# Shaping a minibinder against a Chloroflexota nucleotidyltransferase

A tyrosine on a surface helix, with an alanine beside it and charged side chains nearby, was the landmark of our site. It belonged to a nucleotidyltransferase family protein from Chloroflexota, and our sequence may represent one domain of that protein. Nobody measured binding here: every structure and outcome came from a computational prediction.

The target: MTKPEPPARVAAVVLAAGESSRMGEPKALLAWPPSPWPHATLLSHAVLSALEAGYAPVVVVLGHDAETLRPYVPPGESVRVVVNARYAEGRATSIACGIAALEGEAIDGVLVSSVDQPRSAELLRTLREAWEAARPRPPLAAPTYGGKTGHPPLFDAALLPELLRVSEERQGLREVTARHYAERLAVPSEDALATLNVNTPEDYERALRLAGAE

The starting binder, 65 residues long: MSVSERKKEVLRENYALFERQRAAFRRAAPGMPAEERDRRELELWDAFFGLLDELFARVEEEGRQ

Structure prediction before any mutation:
């Protein structure tokens, strides 16, 4: 039997640093799925789905509501919490904060995700496996649905210096993505959530229906 | 020219045009509420990536013969 190459180590950065509330409650604490268990939230789902899909370490970036949100971050040896003190300067500082927390890690790639983008572990696993298997390994991969590119993106570790330098003037990840878009791996998904963000109560109800499958 | 090289060419040409479009938008935006400005700039990005997805699909189709 031929000896396989070691599997790629792919970290995840989960962005949860911004102010986003509905009637005084952080959006990150919306139930996902609906449950009497108070720790079943968009935040816990983002962490647990990434872990289940084989991403490690998972770096959770908190900011505005850090004290309120921290008890809802699932514990684990592969889970880290960092607090971005500069969250008010914009989302780009949270991305850079999360990437900086990976300094010194022997990782091959990094997923950059957000709590308002609930994705199944299956989607995240398919994305990681497709990226890991591709030759040559692409600088980035993203899921697609219906021919449209979705989230989250997975970046090769060679792009970490670019991710550390993202700025609000350049709209954060979009400039990095654009620079490498010709070489991106499009990973087809049957999951309509691949292109959905949860911004409004209507978005949340739609996302629940899509996740529950009728 | 390979599919990969054609995609890079398409990206270079369209990114240059997109950046000029963004610069023109930003010059015209003073006095626009910050929330509206940010929303419209995100719409420009969404349209740009959507255009690239369409053009790349065409490049791939042509490469298959």
């Amino acid at each position: 039997m031929t000896k396989p190459e070691p599997p790629a180590r792919v970290a995840a950065v989960v962005l949860a640093a911004g102010e986003s509330s509905r009637m005084g409650e952080p959006k990150a604490l919306l139930a996902w799925p609906p449950s009497p268990w108070p720790h079943a939230t968009l935040l816990s789902h983002a962490v647990l789905s990434a872990l289940e899909a084989g991403y490690a370490p998972v770096v959770v970036v908190l900011g505005h509501d850090a004290e309120t949100l921290r008890p809802y971050v699932p514990p684990g040896e592969s889970v880290r919490v960092v607090v971005n003190a500069r969250y008010a300067e914009g989302r780009a500082t949270s991305i850079a904060c999360g990437i900086a927390a990976l300094e010194g890690e022997a990782i091959d790639g990094v997923l950059v995700s957000s709590v308002d983008q609930p994705r199944s572990a299956e989607l995240l696993r398919t994305l990681r496996e497709a990226w890991e298997a591709a030759r040559p390994r692409p600088p980035l991969a993203a899921p697609t649905y219906g021919g449209k590119t979705g989230h989250p993106p997975l970046f090769d570790a060679a792009l970490l210096p670019e991710l550390l330098r993202v700025s609000e003037e350049r709209q954060g990840l979009r400039e990095v993505t654009a620079r490498h878009y010709a070489e991106r791996l499009a990973v087809p998904s049957e999951d309509a959530l691949a292109t959905l963000n949860v911004n409004t109560p209507e978005d949340y109800e739609r996302a629940l229906r899509l996740a529950g499958a009728e | 020219m390979s599919v990969s090289e054609r995609k890079k060419e398409v990206l270079r040409e369209n990114y240059a045009l997109f950046e000029r479009q963004r610069a023109a938008f930003r010059r015209a935006a003073p006095g626009m509420p910050a929330e509206e400005r940010d929303r419209r700039e995100l719409e420009l990005w969404d349209a740009f990536f959507g255009l690239l997805d369409e053009l790349f699909a065409r490049v791939e189709e042509e490469g298959r013969q």

The binder laid two helices against the target. Its L11 and Y15, on the first helix, met the target's A182 and A178, while F49, L52, D53 and F56, on the second, surrounded that tyrosine, Y181. Throughout, positions up to 65 belong to the binder and higher numbers to the target.

A script chose the swaps. Each candidate was built from, and compared with, the best design so far, which we call the template.

## 1. Positions 22, 26 and 53

R to K at position 22, R to N at 26 and D to L at 53 were together expected to lower affinity sharply. The model found no reliable way to dock this candidate. Both arginines had hydrogen-bonded to the target's E169 backbone, while D53 had bonded to T149 and Y181 and paired with R184. Leucine cannot supply such polar links, but we could not apportion the blame.

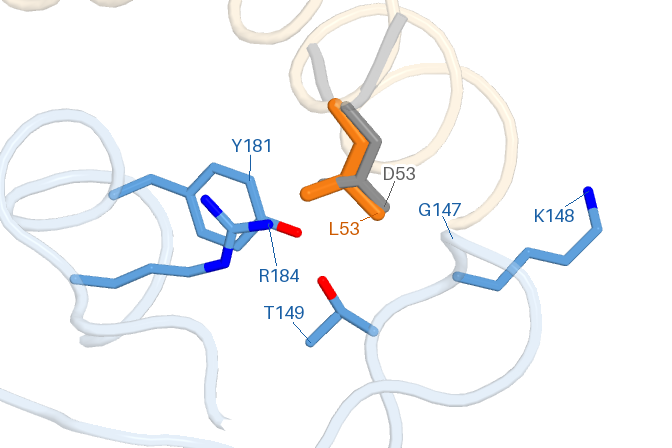
D to L at 53, overlaid on the earlier pose near T149, Y181 and R184, with the old side chain gray, the new orange and target residues blue. In every panel, a dashed line is a polar contact in that particular model; the description keeps to bonds found in a majority of the models.

## 2. Position 11

With L to N at position 11, predicted affinity rose. Leucine had simply rested against the target's A182. Asparagine kept that contact and hydrogen-bonded to the backbone of A178, Y181 and A182, suggesting that a small amide suited the exposed backbone of this helix. Although some polar links elsewhere lapsed, this candidate became the template.

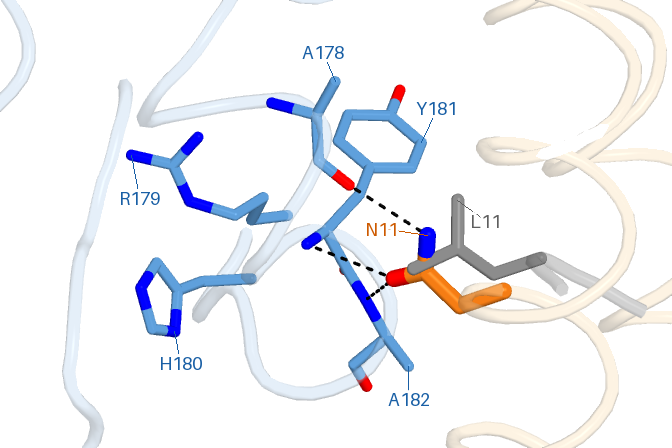
L to N at 11, beside the target's A178, Y181 and A182.

## 3. Position 52

For L to Y at position 52, modelled binding deteriorated severely. Leucine had nestled against the target's Y181, whereas the tyrosine candidate yielded no trustworthy complex. Perhaps a rigid aromatic ring did not fit there.

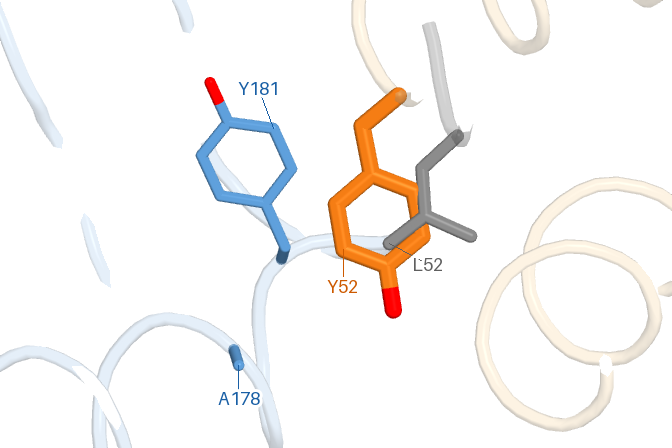
L to Y at 52, with the target's A178 and Y181.

## 4. Positions 11, 48 and 52

Following N to S at position 11, F to I at 48 and L to F at 52, the complex showed greatly impaired predicted binding. The shorter serine lost the backbone hydrogen bonds and only grazed the target's A182. Isoleucine lost the contact F48 had made with A178, while F52 still met Y181. Any of these swaps could have contributed.

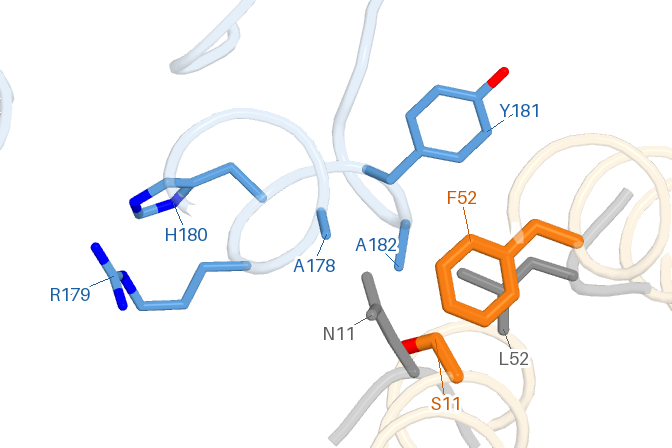
N to S at 11 and L to F at 52, along the target's A178 to A182.

## 5. Positions 15, 42 and 50

With Y to F at position 15, L to D at 42 and G to D at 50, the binder appeared in the model to bind more tightly. F15 stayed on the target's A178 but let go of R179. Positions 42 and 50, previously contributing little contact, now formed salt bridges: D42 with R170 and R174, and D50 with K148. Charge complementarity plausibly helped, though no swap was isolated. All three entered the template.

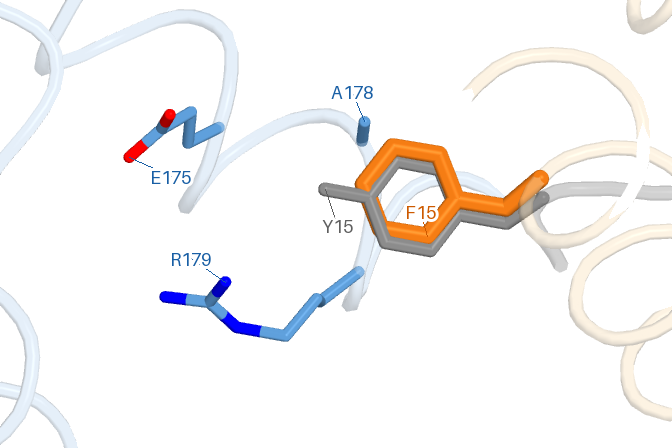
Y to F at 15, near the target's E175, A178 and R179.

## 6. Positions 22, 42 and 48

R to L at position 22, D to L at 42 and F to L at 48 were jointly expected to lower affinity. Position 22 gave up salt bridges to the target's E168 and E175, and position 42 traded its own for nonpolar contact with R174. L48 hardly reached A178, and the binder's N11 lost its bonds to the Y181 and A182 backbone. The causes were entangled, and we kept the template.

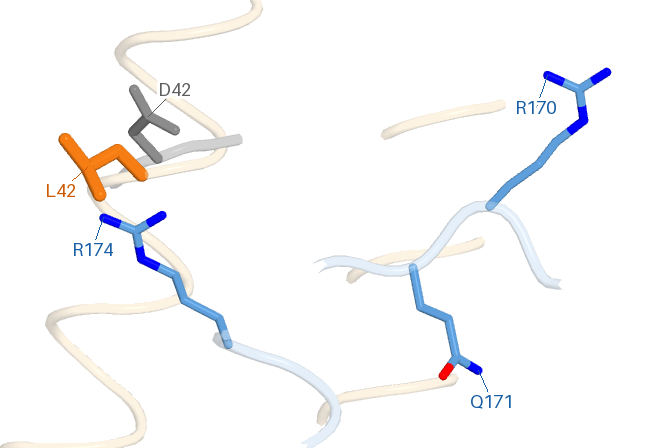
D to L at 42, facing the target's R170, Q171 and R174.

## 7. Position 59

With V to A at position 59, computed affinity stayed about where it was. Neither side chain, late in the second helix, made lasting contact with the target. The swap was not retained.

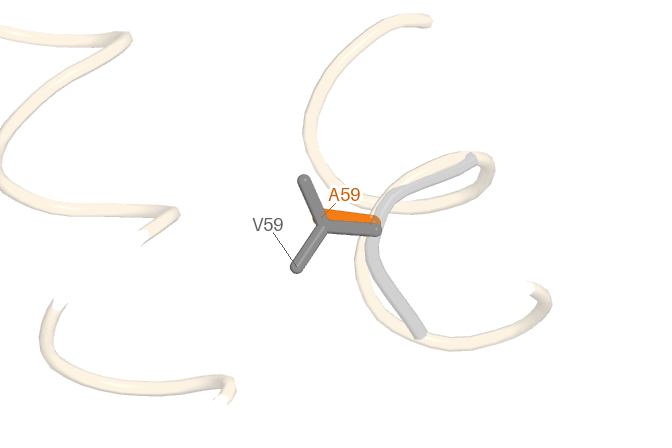
V to A at 59, with no target residue close enough to draw.

## 8. Position 34

For A to G at position 34, predicted binding persisted essentially unchanged. Glycine can loosen a helix, but this position lay away from the interface before and after. The template stood.

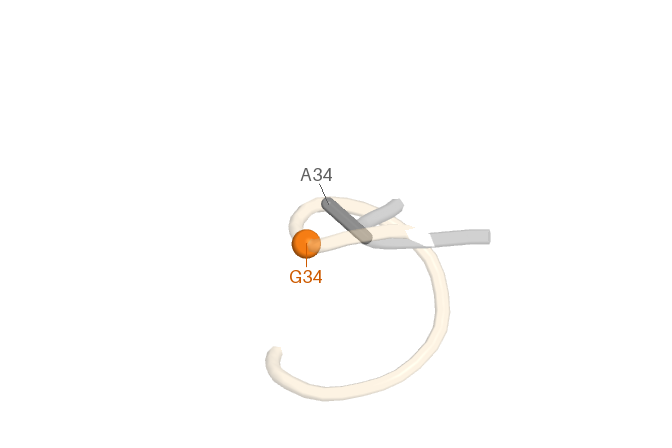
A to G at 34, too far from the target for any of its residues to appear.

## 9. Position 56

Following F to I at position 56, modelled binding was much the same. Isoleucine covered the target's Y181 and A182 as phenylalanine had, so a ring seemed unnecessary. The salt bridge from the binder's D42 to R174 lapsed without evident cost. We kept phenylalanine.

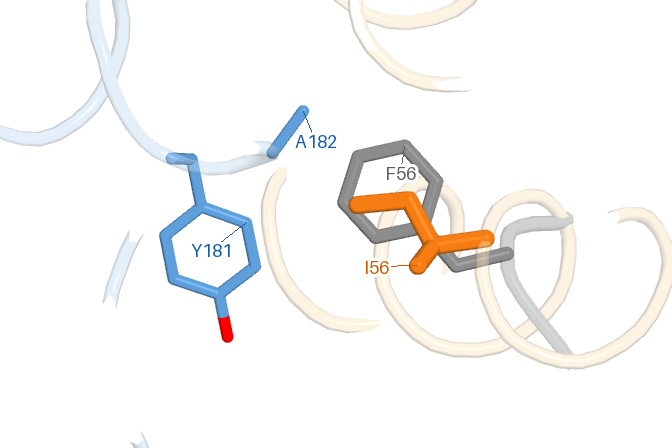
F to I at 56, against the target's Y181 and A182.

## 10. Position 56

With F to Y at position 56, the binder was predicted to bind less tightly. Tyrosine kept the contacts with the target's Y181 and A182 and added a hydrogen bond to the A182 backbone. However, the binder's N11 lost its backbone bonds to those same residues. The new hydroxyl may have competed with the asparagine.

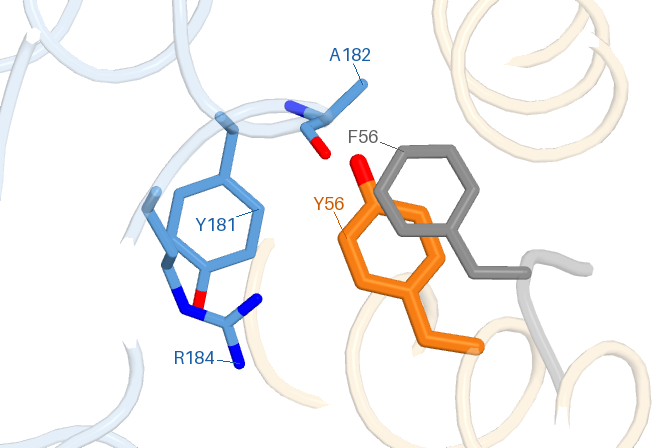
F to Y at 56, near the target's Y181, A182 and R184.

## 11. Positions 7, 26 and 49

K to L at position 7, R to E at 26 and F to Y at 49 were expected to lower affinity as a group. Position 7 still just brushed the target's A182, while the charge reversal at 26 removed a salt bridge to E168. Y49 gained hydrogen bonds to T177 and the backbone of R174 and A178, but lost snug nonpolar contact with R174 and T177. Those extra bonds did not rescue the combination.

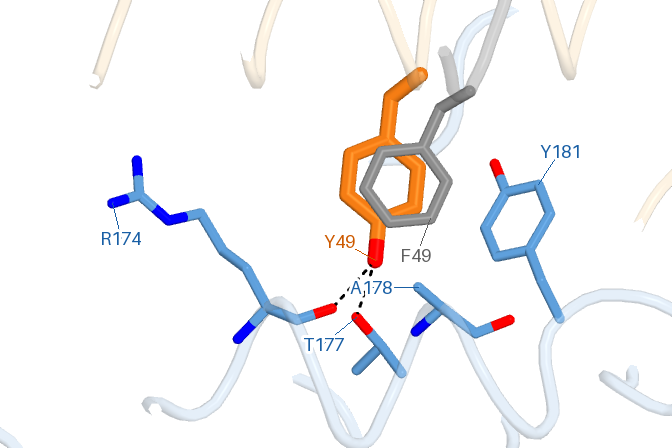
F to Y at 49, among the target's R174, T177, A178 and Y181.

## 12. Positions 7, 38 and 56

With K to H at position 7, D to M at 38 and F to W at 56, predicted affinity fell steeply. No dependable binding arrangement emerged. Methionine could not replace the salt bridge from D38 to the target's R170, and tryptophan may have crowded Y181 and A182, but neither idea was tested alone.

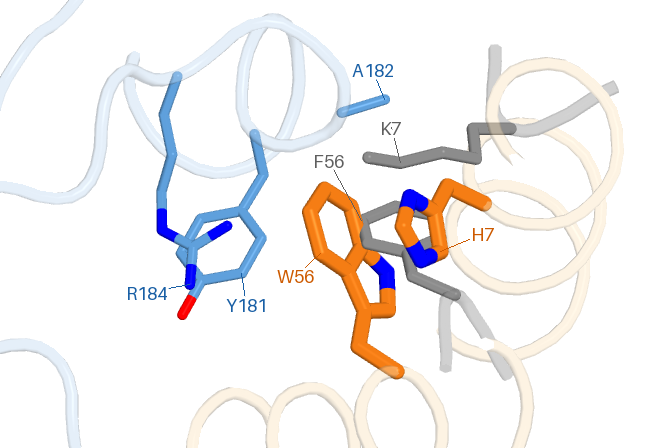
F to W at 56 and K to H at 7, with the target's Y181, A182 and R184.

## 13. Position 7

For K to Y at position 7, computed binding deteriorated. Tyrosine pressed against the target's A182, which lysine had only skimmed, and the binder's D53 gained bonds to T149. Yet N11 again lost its hold on the Y181 and A182 backbone. A ring so close may have disturbed that network.

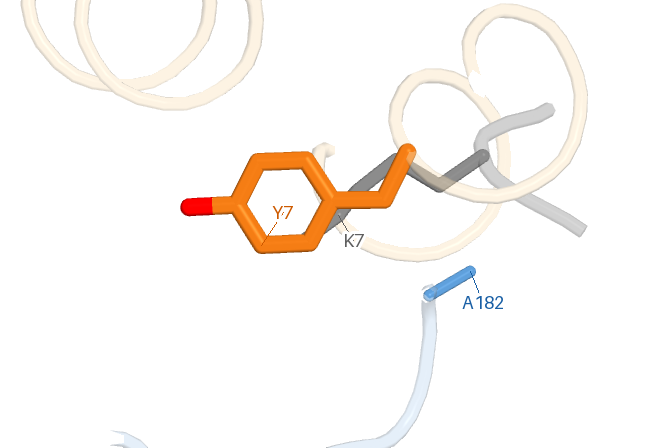
K to Y at 7, next to the target's A182.

## 14. Position 42

Following D to N at position 42, predicted binding was roughly unchanged. A hydrogen bond to the target's R174 replaced the salt bridges to R170 and R174. A neutral polar group apparently sufficed, although the template kept aspartate.

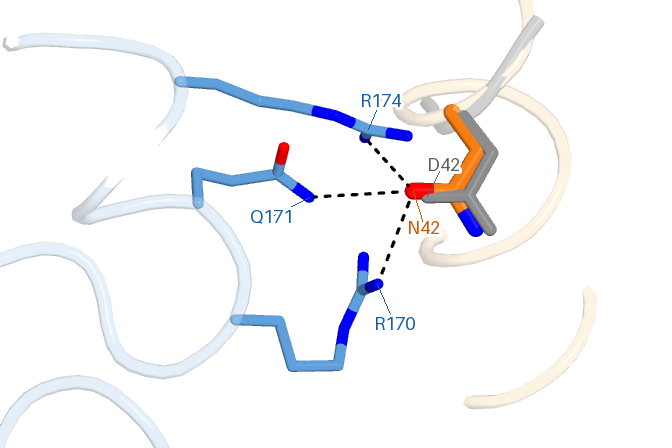
D to N at 42, beside the target's R170, Q171 and R174.

## 15. Position 53

With D to W at position 53, the binder appeared to bind less tightly in the model. Aspartate had hydrogen-bonded to the target's Y181 and formed a salt bridge with R184. Tryptophan instead lay against G147, R184 and A186. Bulk seemed a poor substitute for those polar links.

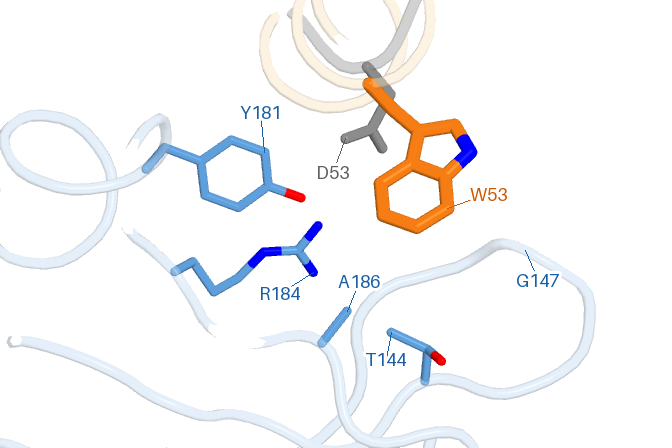
D to W at 53, with the target's G147, Y181, R184 and A186.

## 16. Position 49

F to V at position 49 was expected to lower affinity. Phenylalanine had spanned the target's R174, T177, A178 and Y181, whereas valine reached only Y181. The smaller side chain probably left the center of the interface underfilled.

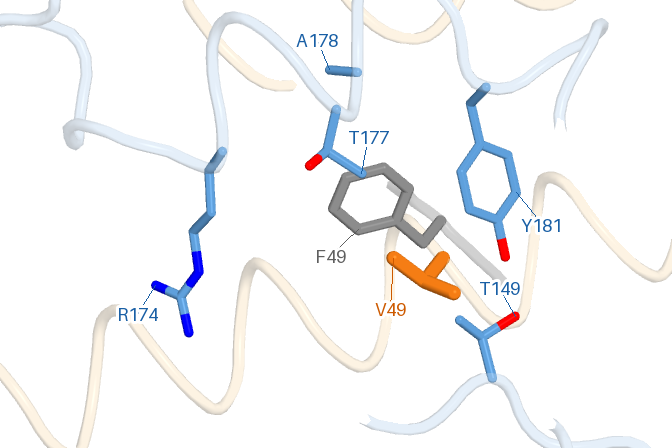
F to V at 49, opposite the target's R174, T177, A178 and Y181.

## 17. Position 8

With K to Y at position 8, predicted affinity fell. In the template, lysine lay along the target's E183 and formed a salt bridge with it. Tyrosine left E183 and scarcely met A182, suggesting that a flexible, positive side chain suited this edge better.

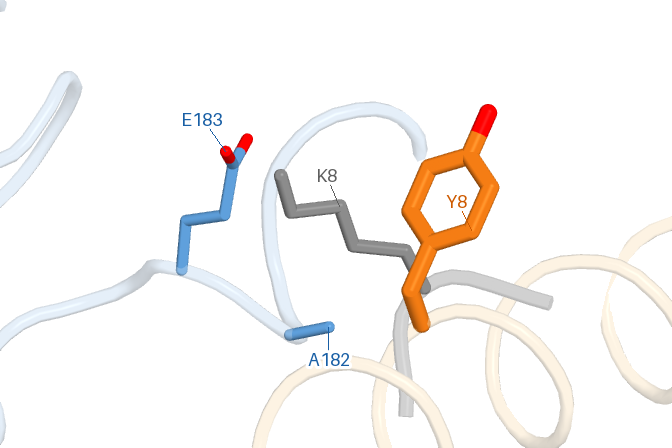
K to Y at 8, near the target's A182 and E183.

## 18. Position 22

For R to L at position 22, now on its own, modelled binding improved. Arginine's salt bridges to the target's E168 and E175 vanished, and leucine made only glancing contact with E175. But the binder's F15 settled against E175, R26 paired with it, and E41 paired with R174. The gain seemed to come from these neighbors rearranging. This swap was carried forward, and the loss in candidate 6 probably involved its companions.

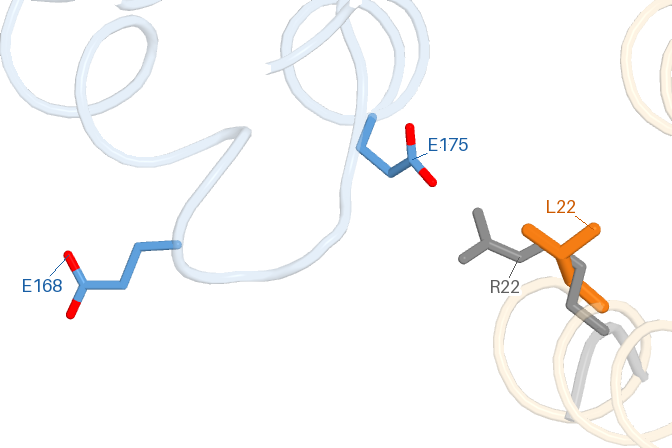
R to L at 22, with the target's E168 and E175.

## What the target wanted

Candidate 18 was the best overall, with a confidently modelled interface and far better predicted binding than the starting design. It carried N11, F15, L22, D42 and D50.

Its sequence: MSVSERKKEVNRENFALFERQLAAFRRAAPGMPAEERDRREDELWDAFFDLLDELFARVEEEGRQ

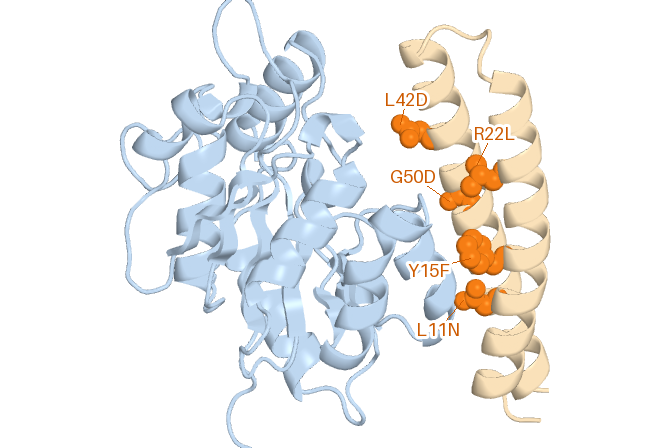
The final complex, with the target pale blue, the binder pale orange and side chains that differ from the start as orange spheres.

The predictions favored a nonpolar core over the target helix from R174 to A182. That meant F15 and W45 near A178, a broad phenylalanine at 49, leucine at 52, and phenylalanine or isoleucine at 56. Beside this core, they favored asparagine at 11 to bond with the target's backbone.

Around the rim, they favored lysine at 8 facing E183, aspartate at 53 for Y181 and R184, and aspartate or asparagine at 42 for R174. At 22, leucine did better than arginine. R26 and D50 paired with E175 and K148, although their separate worth was never established.

The predictions argued against tyrosine at 7, 8, 52 or 56, tryptophan at 53 and valine at 49. New contacts were no guarantee of better predicted binding, especially when they came at the expense of N11's backbone bonds.